Editing a nanobody against an archaeal 4Fe-4S binding protein

Our target is a 4Fe-4S binding protein from Candidatus Aenigmatarchaeota archaeon.

Target sequence: MPPIIVQEKCIGCGACVAVCPYQALEMDEDNIAELVIDKCKDDWSCVPVCPTEAVLKPPADFKVTKRVYTEKEIEQMGLIVKGTNAFWKEKKE

Starting nanobody, numbered sequentially along its chain: DVQLVESGGGLVQAGGSLRLSCAASGFTGSRTYMYWGRQAPGKGREWVSGIDVDYGGTAYASSVKGRFTISRDNAKNTLYLQMNNLKPEDTALYYCVKMDFDYYDYYPYPVYSMYWGQGTQVTVSS

Predicted structure:
Amino acid sequence: MPPIIVQEKCIGCGACVAVCPYQALEMDEDNIAELVIDKCKDDWSCVPVCPTEAVLKPPADFKVTKRVYTEKEIEQMGLIVKGTNAFWKEKKE
Amino acid sequence: DVQLVESGGGLVQAGGSLRLSCAASGFTGSRTYMYWGRQAPGKGREWVSGIDVDYGGTAYASSVKGRFTISRDNAKNTLYLQMNNLKPEDTALYYCVKMDFDYYDYYPYPVYSMYWGQGTQVTVSS
Repeated sequence: MPPIIVQEKCIGCGACVAVCPYQALEMDEDNIAELVIDKCKDDWSCVPVCPTEAVLKPPADFKVTKRVYTEKEIEQMGLIVKGTNAFWKEKKE
Repeated sequence: DVQLVESGGGLVQAGGSLRLSCAASGFTGSRTYMYWGRQAPGKGREWVSGIDVDYGGTAYASSVKGRFTISRDNAKNTLYLQMNNLKPEDTALYYCVKMDFDYYDYYPYPVYSMYWGQGTQVTVSS
């Protein structure tokens, strides 16, 4: 399952792009890391090298459909960010 | 006390080539990533190319892919950027950056240190 990339947190260092053995990440013209979704093999090397927590591990049942997400989009999808992980918001009974 | 010294910049005609060097000294961290950035006059900093020192993975900005090649000589502890087919828009101060990462069980993400060189000027005339 591919990572969630948070646009507002990316500082443009390129570490996540360089470490991926499948070349499943690239830097866009604005120095934001973007996912090449169909190349990702769930390696997760990109998560621990991000110094600003911009590359997140999603919940197991989340389907990543965008190359990069805004913080607003993440909130609107019902996710909460804790460290390098994204979780589903708790449901009320 | 990590020190980074860039060299190899200069004035070159469009279509020409230059090879930048970044000599690194000192040891820190358990995992290292190095990259070249550049800054043109009046513009923000732009990431150019990076290398995972420990595993050898490389990456390039789309604007330089196919023209620039990053490499490292482990014996000399030196980072290189071979720049071919240079264009006026490549004119910038080029600087190398070293990022060292340390990981701890009680912390969800790495503790990192960044070290910057002074930069070397590349000027490409039309």

Every structure and binding effect here is a computed estimate that experiments would still have to confirm.

Step 1. Here's my read on asparagine in place of the binder's Asp52 and proline in place of its Gly57, both in CDR2: probably a loss in predicted affinity. In the parent, our best design so far, Asp52 rests against the target's Val19 and Gly57 grazes its Ala18. The variant cannot be placed reliably, so I can't divide the blame between the lost charge and the stiffened backbone.

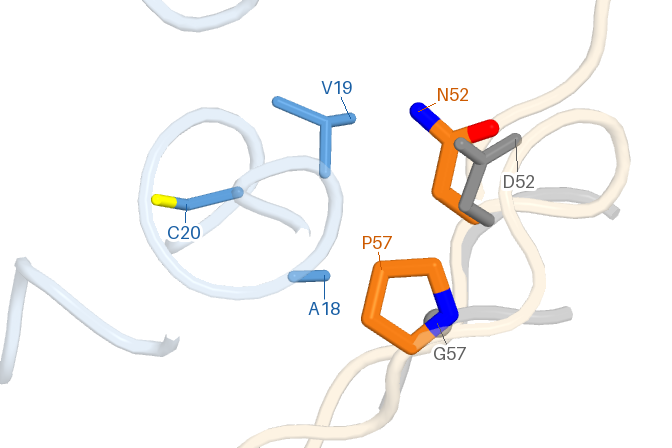
Asn52 and Pro57 are overlaid on the parent's pose near the target's Ala18, Val19 and Cys20, with old side chains gray, new ones orange and target residues blue. Throughout, dashed lines are the polar contacts of just the one model drawn; a bond that most other predictions lack is treated as absent in the text.

Step 2. With alanine in place of Gly57 alone, the modelled hold on the target is much looser than the parent's. Only a methyl group is added beside the target's Ala18, yet no dependable pose emerges. I infer that space is tight here, or that the loop needs a backbone shape that glycine adopts most easily.

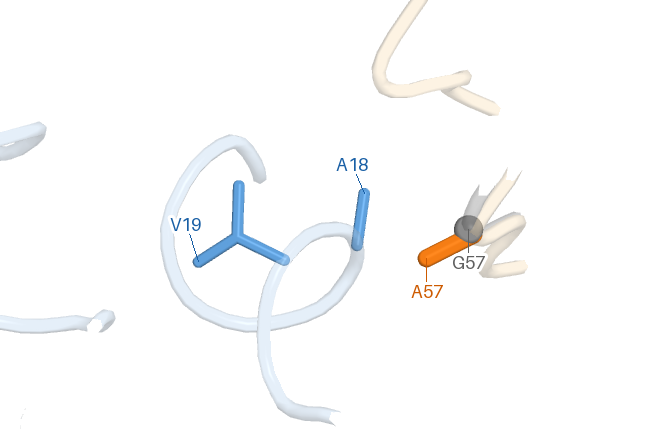
Alanine in place of Gly57 is overlaid on the parent's pose, beside the target's Ala18 and Val19.

Step 3. If you put isoleucine in place of Gly57 and leucine in place of Tyr103, predicted binding goes down. In the parent, Tyr103 of CDR3 leans on the target's Pro48 and hydrogen-bonds to its backbone, a bond leucine's side chain cannot make. The variant's placement is uncertain, and either edit could be responsible.

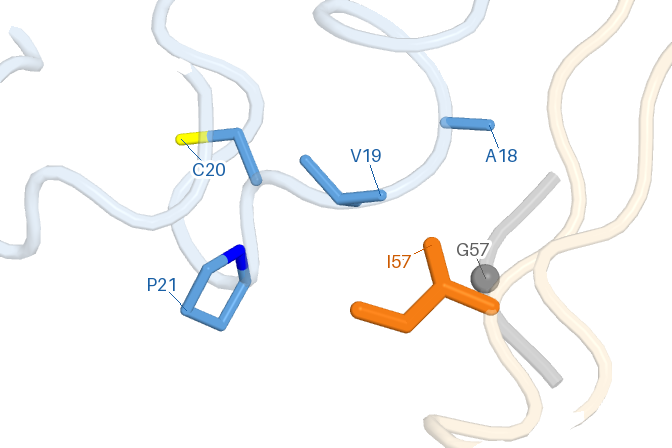
Isoleucine in place of Gly57 appears with the target's Ala18, Val19, Cys20 and Pro21.

Step 4. The next mutant has serine in place of Gly57 and arginine in place of Met99, and its computed classification is strongly affinity-reducing. Met99, in CDR3, lies against the target's Cys13 and Pro51, a nonpolar setting that would seem to suit a charge poorly. But we have no trustworthy pose, and Gly57 changes too, so that remains a guess.

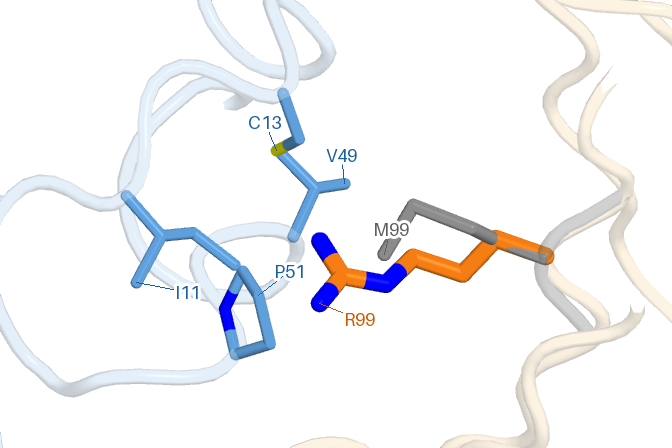
Arginine in place of Met99 is overlaid on the parent's pose, among the target's Ile11, Cys13, Val49 and Pro51.

Step 5. Now consider valine in place of Phe101 and tryptophan in place of Tyr112: predicted binding worsens sharply. These CDR3 residues meet the target's Val49 and Pro51, respectively, in the parent. Valine may fall short, or tryptophan may be too bulky; without a settled pose I can't tell which.

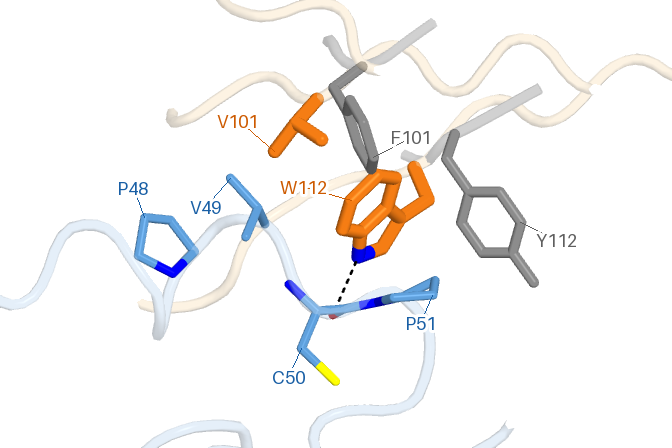
Val101 and Trp112 of the binder are shown with the target's Pro48, Val49, Cys50 and Pro51.

Step 6. Introducing asparagine in place of Asp54 and isoleucine in place of Tyr112 raises the binder's predicted affinity. Position 54, in CDR2, makes no lasting contact before or after. Tyr112 touched only the target's Pro51, whereas isoleucine reaches Val49 as well. Meanwhile, the binder's Met99 picks up the target's Ala15, and its Tyr109 gains contact with Pro48 and a hydrogen bond to Thr84. A compact hydrophobic side chain may let CDR3 settle better, though this step can't separate the edits. Both carry forward into the new parent.

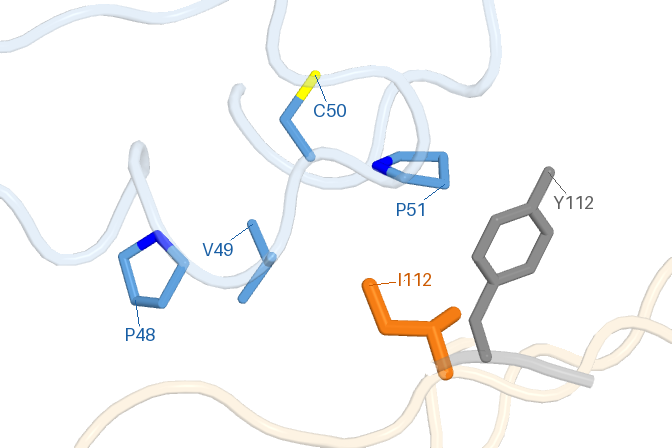
Isoleucine in place of Tyr112 is shown with the target's Pro48, Val49, Cys50 and Pro51.

Step 7. My read on tyrosine in place of Asp52 is a probable gain in predicted affinity. In this parent, the aspartate only skims the target's Ala18 and Val19. Tyrosine lies across Ala15, Ala18 and Val19 and hydrogen-bonds to the backbone of Ala15, while the binder's Trp47 gains contact with the target's Val17. This helix offers small nonpolar side chains, which plausibly suit a ring better than a carboxylate. We keep the edit, and this variant becomes the parent.

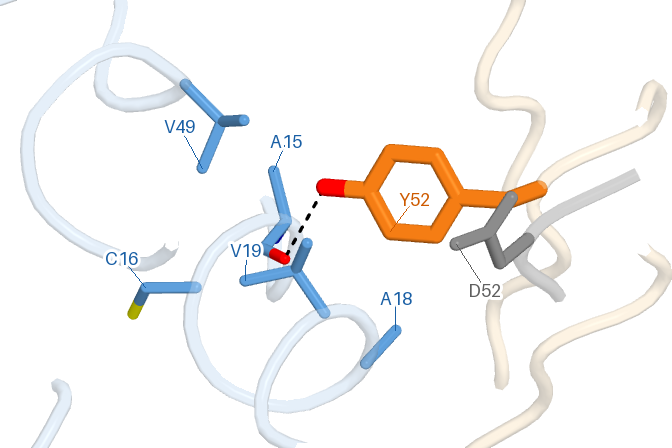
Tyrosine in place of Asp52 appears with the target's Ala15, Cys16, Ala18, Val19 and Val49.

Step 8. With leucine in place of Thr58, the modelled hold is about as firm as the parent's. Both side chains make only glancing contact with the target's Ala18, so the extra hydrophobic bulk in this part of CDR2 apparently finds little to cover. The parent keeps its threonine.

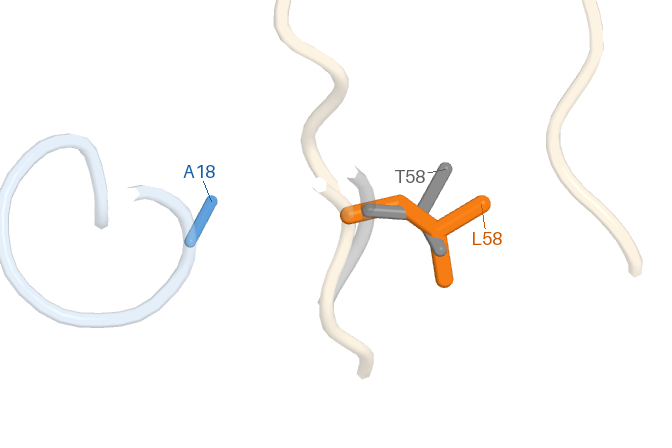
Leucine in place of Thr58 is shown beside the target's Ala18.

Step 9. If you put phenylalanine in place of Tyr33 and valine in place of Ile112, expected binding goes down. The CDR1 ring at 33 still covers the target's Gly14, Ala15 and Ala18, but without its hydroxyl it loses the hydrogen bonds to the backbone of Cys13, Gly14 and Ala15. The shorter valine keeps Pro51 and lets go of Val49. Elsewhere, the binder's Arg45 loses a backbone hydrogen bond to Asn31, Trp47 leaves Val17, and Met99 leaves Ala15. Either edit could account for the drop, and neither is kept.

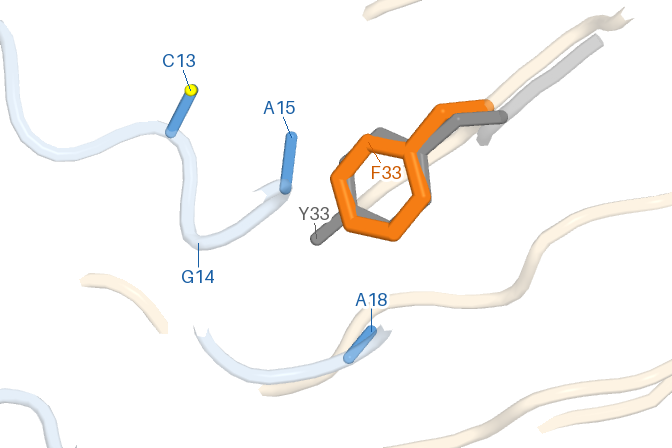
Phenylalanine in place of Tyr33 appears with the target's Cys13, Gly14, Ala15 and Ala18.

Step 10. A mutant with phenylalanine in place of Tyr35 and tyrosine in place of Phe101 is classed, by prediction, as affinity-neutral. The CDR1 ring at 35 meets the target's Cys13 with or without a hydroxyl. Tyr101 stays against Val49 and adds a hydrogen bond to its backbone, but the binder's Met99 loses Ala15 and its Tyr109 loses Val47. Gains and losses may cancel, and the parent stands.

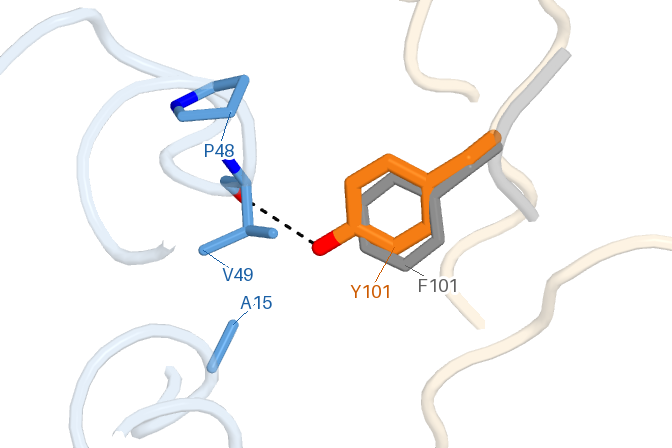
Tyrosine in place of Phe101 is shown with the target's Ala15, Pro48 and Val49.

Step 11. Next come isoleucine in place of Tyr52 and leucine in place of Phe101: computed binding worsens greatly. The edits remove the ring over the target's Ala15, Ala18 and Val19, its hydrogen bond, and the ring against Val49. No credible pose results. Hydrophobic character alone seems insufficient at one or both positions.

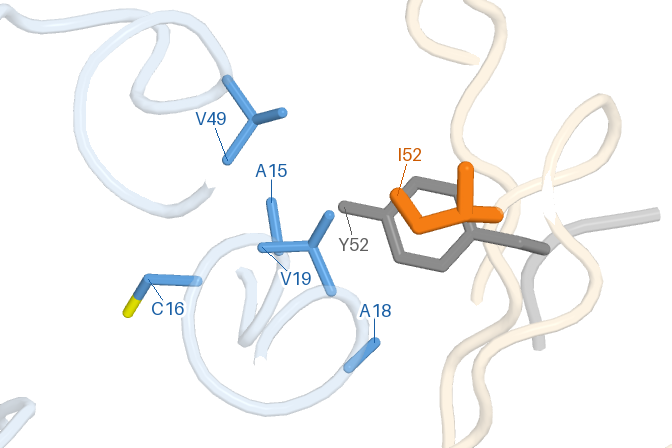
Isoleucine in place of Tyr52 appears with the target's Ala15, Cys16, Ala18, Val19 and Val49.

Step 12. Introducing glycine in place of both Tyr33 and Tyr52 lowers predicted affinity by a wide margin. In the parent, these tyrosines together cover the target's Gly14, Ala15, Ala18 and Val19 and hydrogen-bond to the backbone from Cys13 to Ala15. Glycine has no side chain to do either job, which presumably explains why the variant finds no convincing position.

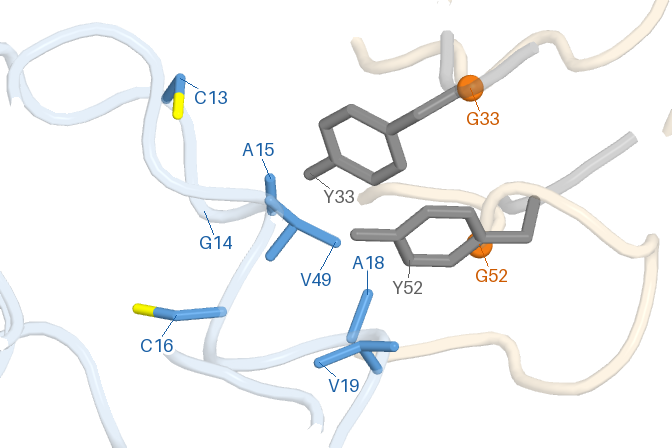
Gly33 and Gly52 are overlaid on the parent's pose, near the target's Cys13, Gly14, Ala15, Cys16, Ala18, Val19 and Val49.

Step 13. Here's how I read tyrosine in place of Ile112, restoring the starting residue: probably a large loss in predicted affinity. Isoleucine touched the target's Val49 and Pro51, but tyrosine now holds neither consistently. The binder's Arg45, Trp47 and Met99 also lose their respective contacts with Asn31, Val17 and Ala15. Because Asn54 remains, this isolates position 112 and suggests that isoleucine drove the gain in step 6, perhaps by fitting where a ring sits awkwardly.

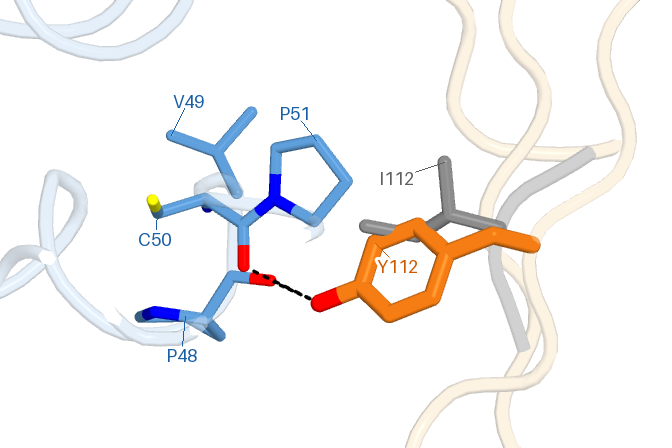
Tyrosine in place of Ile112 is shown with the target's Pro48, Val49, Cys50 and Pro51.

Step 14. Judged against the parent, a variant with valine in place of Tyr52 has a far looser modelled hold. Valine still touches the target's Ala18 and Val19, but both the contact with Ala15 and the hydrogen bond to its backbone disappear. Reaching Ala15 therefore looks important, though I can't separate the ring's contribution from the hydroxyl's.

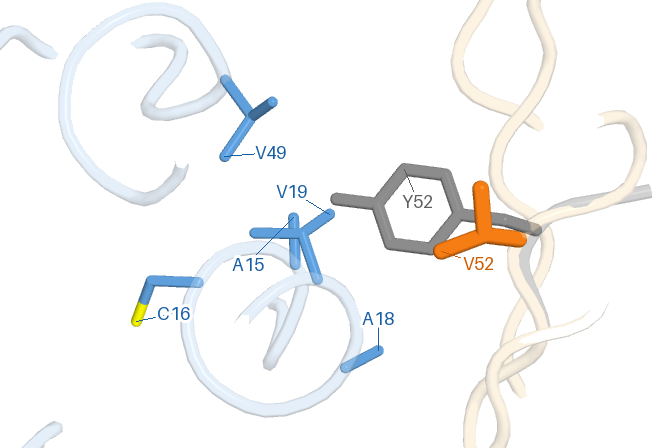
Valine in place of Tyr52 appears with the target's Ala15, Cys16, Ala18, Val19 and Val49.

Step 15. If you put phenylalanine in place of Tyr109, predicted binding stays put. This CDR3 ring remains against the target's Val47, Pro48 and Thr84, and only the hydrogen bond to Thr84 goes. That bond apparently adds little, perhaps because water serves as an equally good partner. The parent keeps Tyr109.

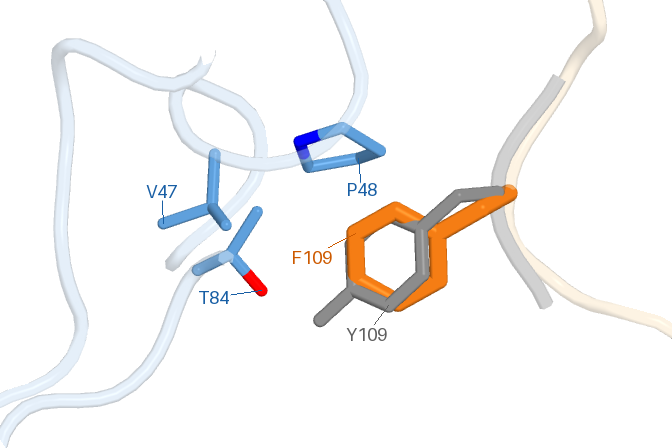
Phenylalanine in place of Tyr109 is shown with the target's Val47, Pro48 and Thr84.

Step 16. For the mutant with phenylalanine in place of Tyr55, the computed classification is affinity-neutral. The CDR2 tyrosine just brushes the target's Ala18 and Val19. Phenylalanine settles more fully against Val19, while the binder's Trp47 loses Val17. These look like minor, offsetting adjustments, and we stay with the parent.

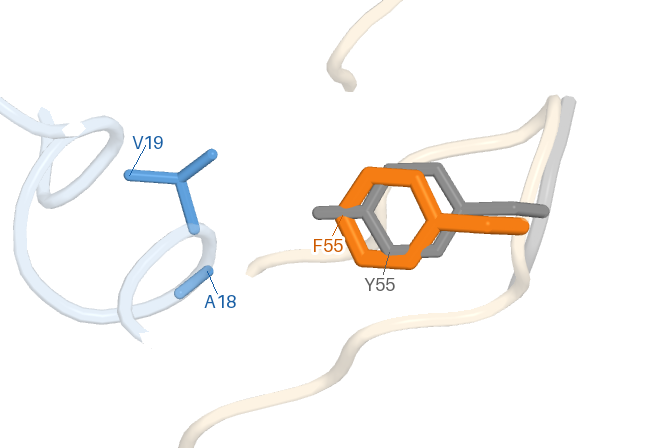
Phenylalanine in place of Tyr55 appears beside the target's Ala18 and Val19.

Step 17. Take glycine in place of Tyr52, this time by itself: predicted binding worsens steeply. The position no longer keeps any regular contact with the target, giving up Ala15, Ala18, Val19 and the backbone hydrogen bond. So removing this side chain is enough for a large loss, even with Tyr33 present.

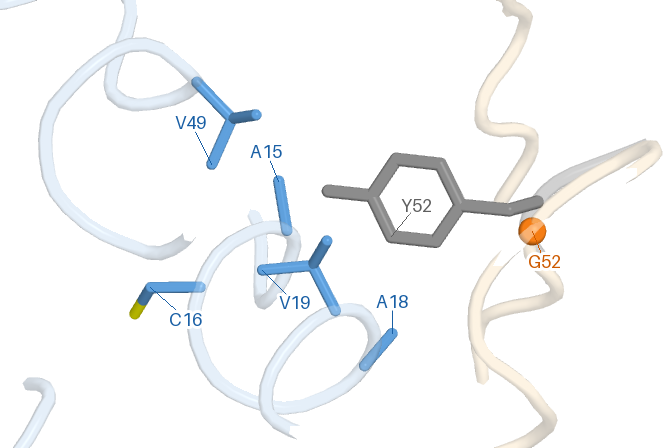
Glycine in place of Tyr52 is shown with the target's Ala15, Cys16, Ala18, Val19 and Val49.

Step 18. Introducing leucine in place of Ala59 lowers predicted affinity severely. In the parent, this CDR2 alanine sits against the target's Val17 and Ala18. The variant has no reliable pose, so I can only infer that a methyl group fits against the helix where leucine would crowd it.

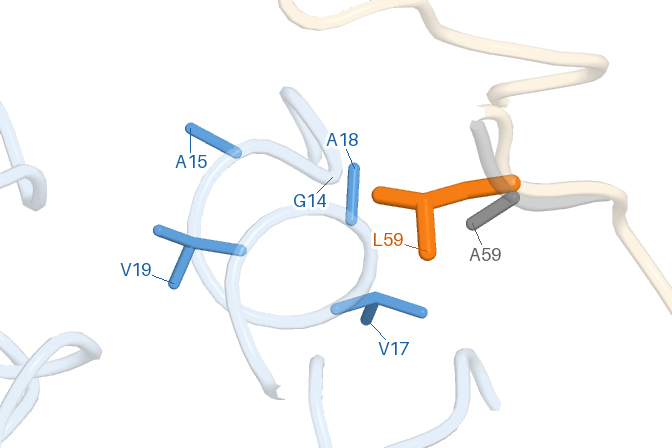
Leucine in place of Ala59 is overlaid on the parent's pose, near the target's Gly14, Ala15, Val17, Ala18 and Val19.

The best design overall is the parent from step 7, with tyrosine in place of Asp52, asparagine in place of Asp54 and isoleucine in place of Tyr112. It is predicted to bind far better than the starting nanobody, although confidence in its modelled interface is only moderate.

Final sequence: DVQLVESGGGLVQAGGSLRLSCAASGFTGSRTYMYWGRQAPGKGREWVSGIYVNYGGTAYASSVKGRFTISRDNAKNTLYLQMNNLKPEDTALYYCVKMDFDYYDYYPYPVISMYWGQGTQVTVSS

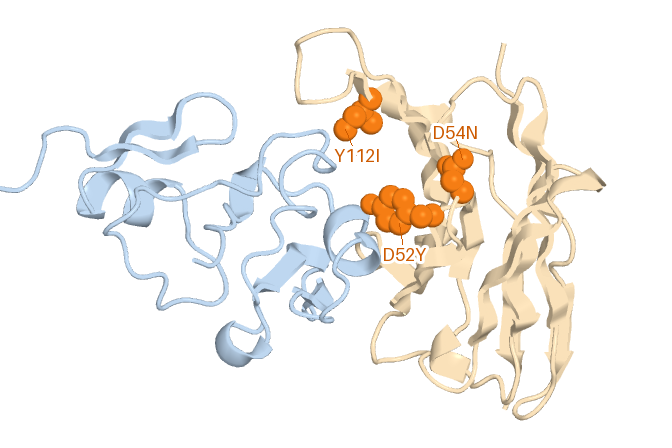
The whole final complex shows the target in pale blue and the binder in pale orange, with side chains that differ from the start as orange spheres.

So what does this target want from a binder? Along its stretch from Cys13 to Val19, the predictions favor aromatic side chains that cover small residues and hydrogen-bond to the backbone. The binder's Tyr52 is the clearest case. Tyr33 and the framework's Trp47 make similar contacts, though Tyr33 is never edited alone and Trp47 is never edited at all. Beside them, the predictions favor staying small, with glycine at 57 and alanine at 59.

Along the target's loop from Val47 to Pro51, they favor well-fitted hydrophobic side chains, above all the binder's Ile112 against Val49 and Pro51. Met99, rings at 101 and 109, and the unedited Pro110 and Met114 complete that surface, with less direct evidence for each. Hydroxyls at 55 and 109 appear optional, and the paired swap at 35 and 101 is tolerated.

The predictions argue against shrinking Tyr52, enlarging Gly57 or Ala59, and putting tyrosine at 112. Arginine at 99, tryptophan at 112 and aliphatic residues at 101 also deserve caution, although each appears only alongside another edit.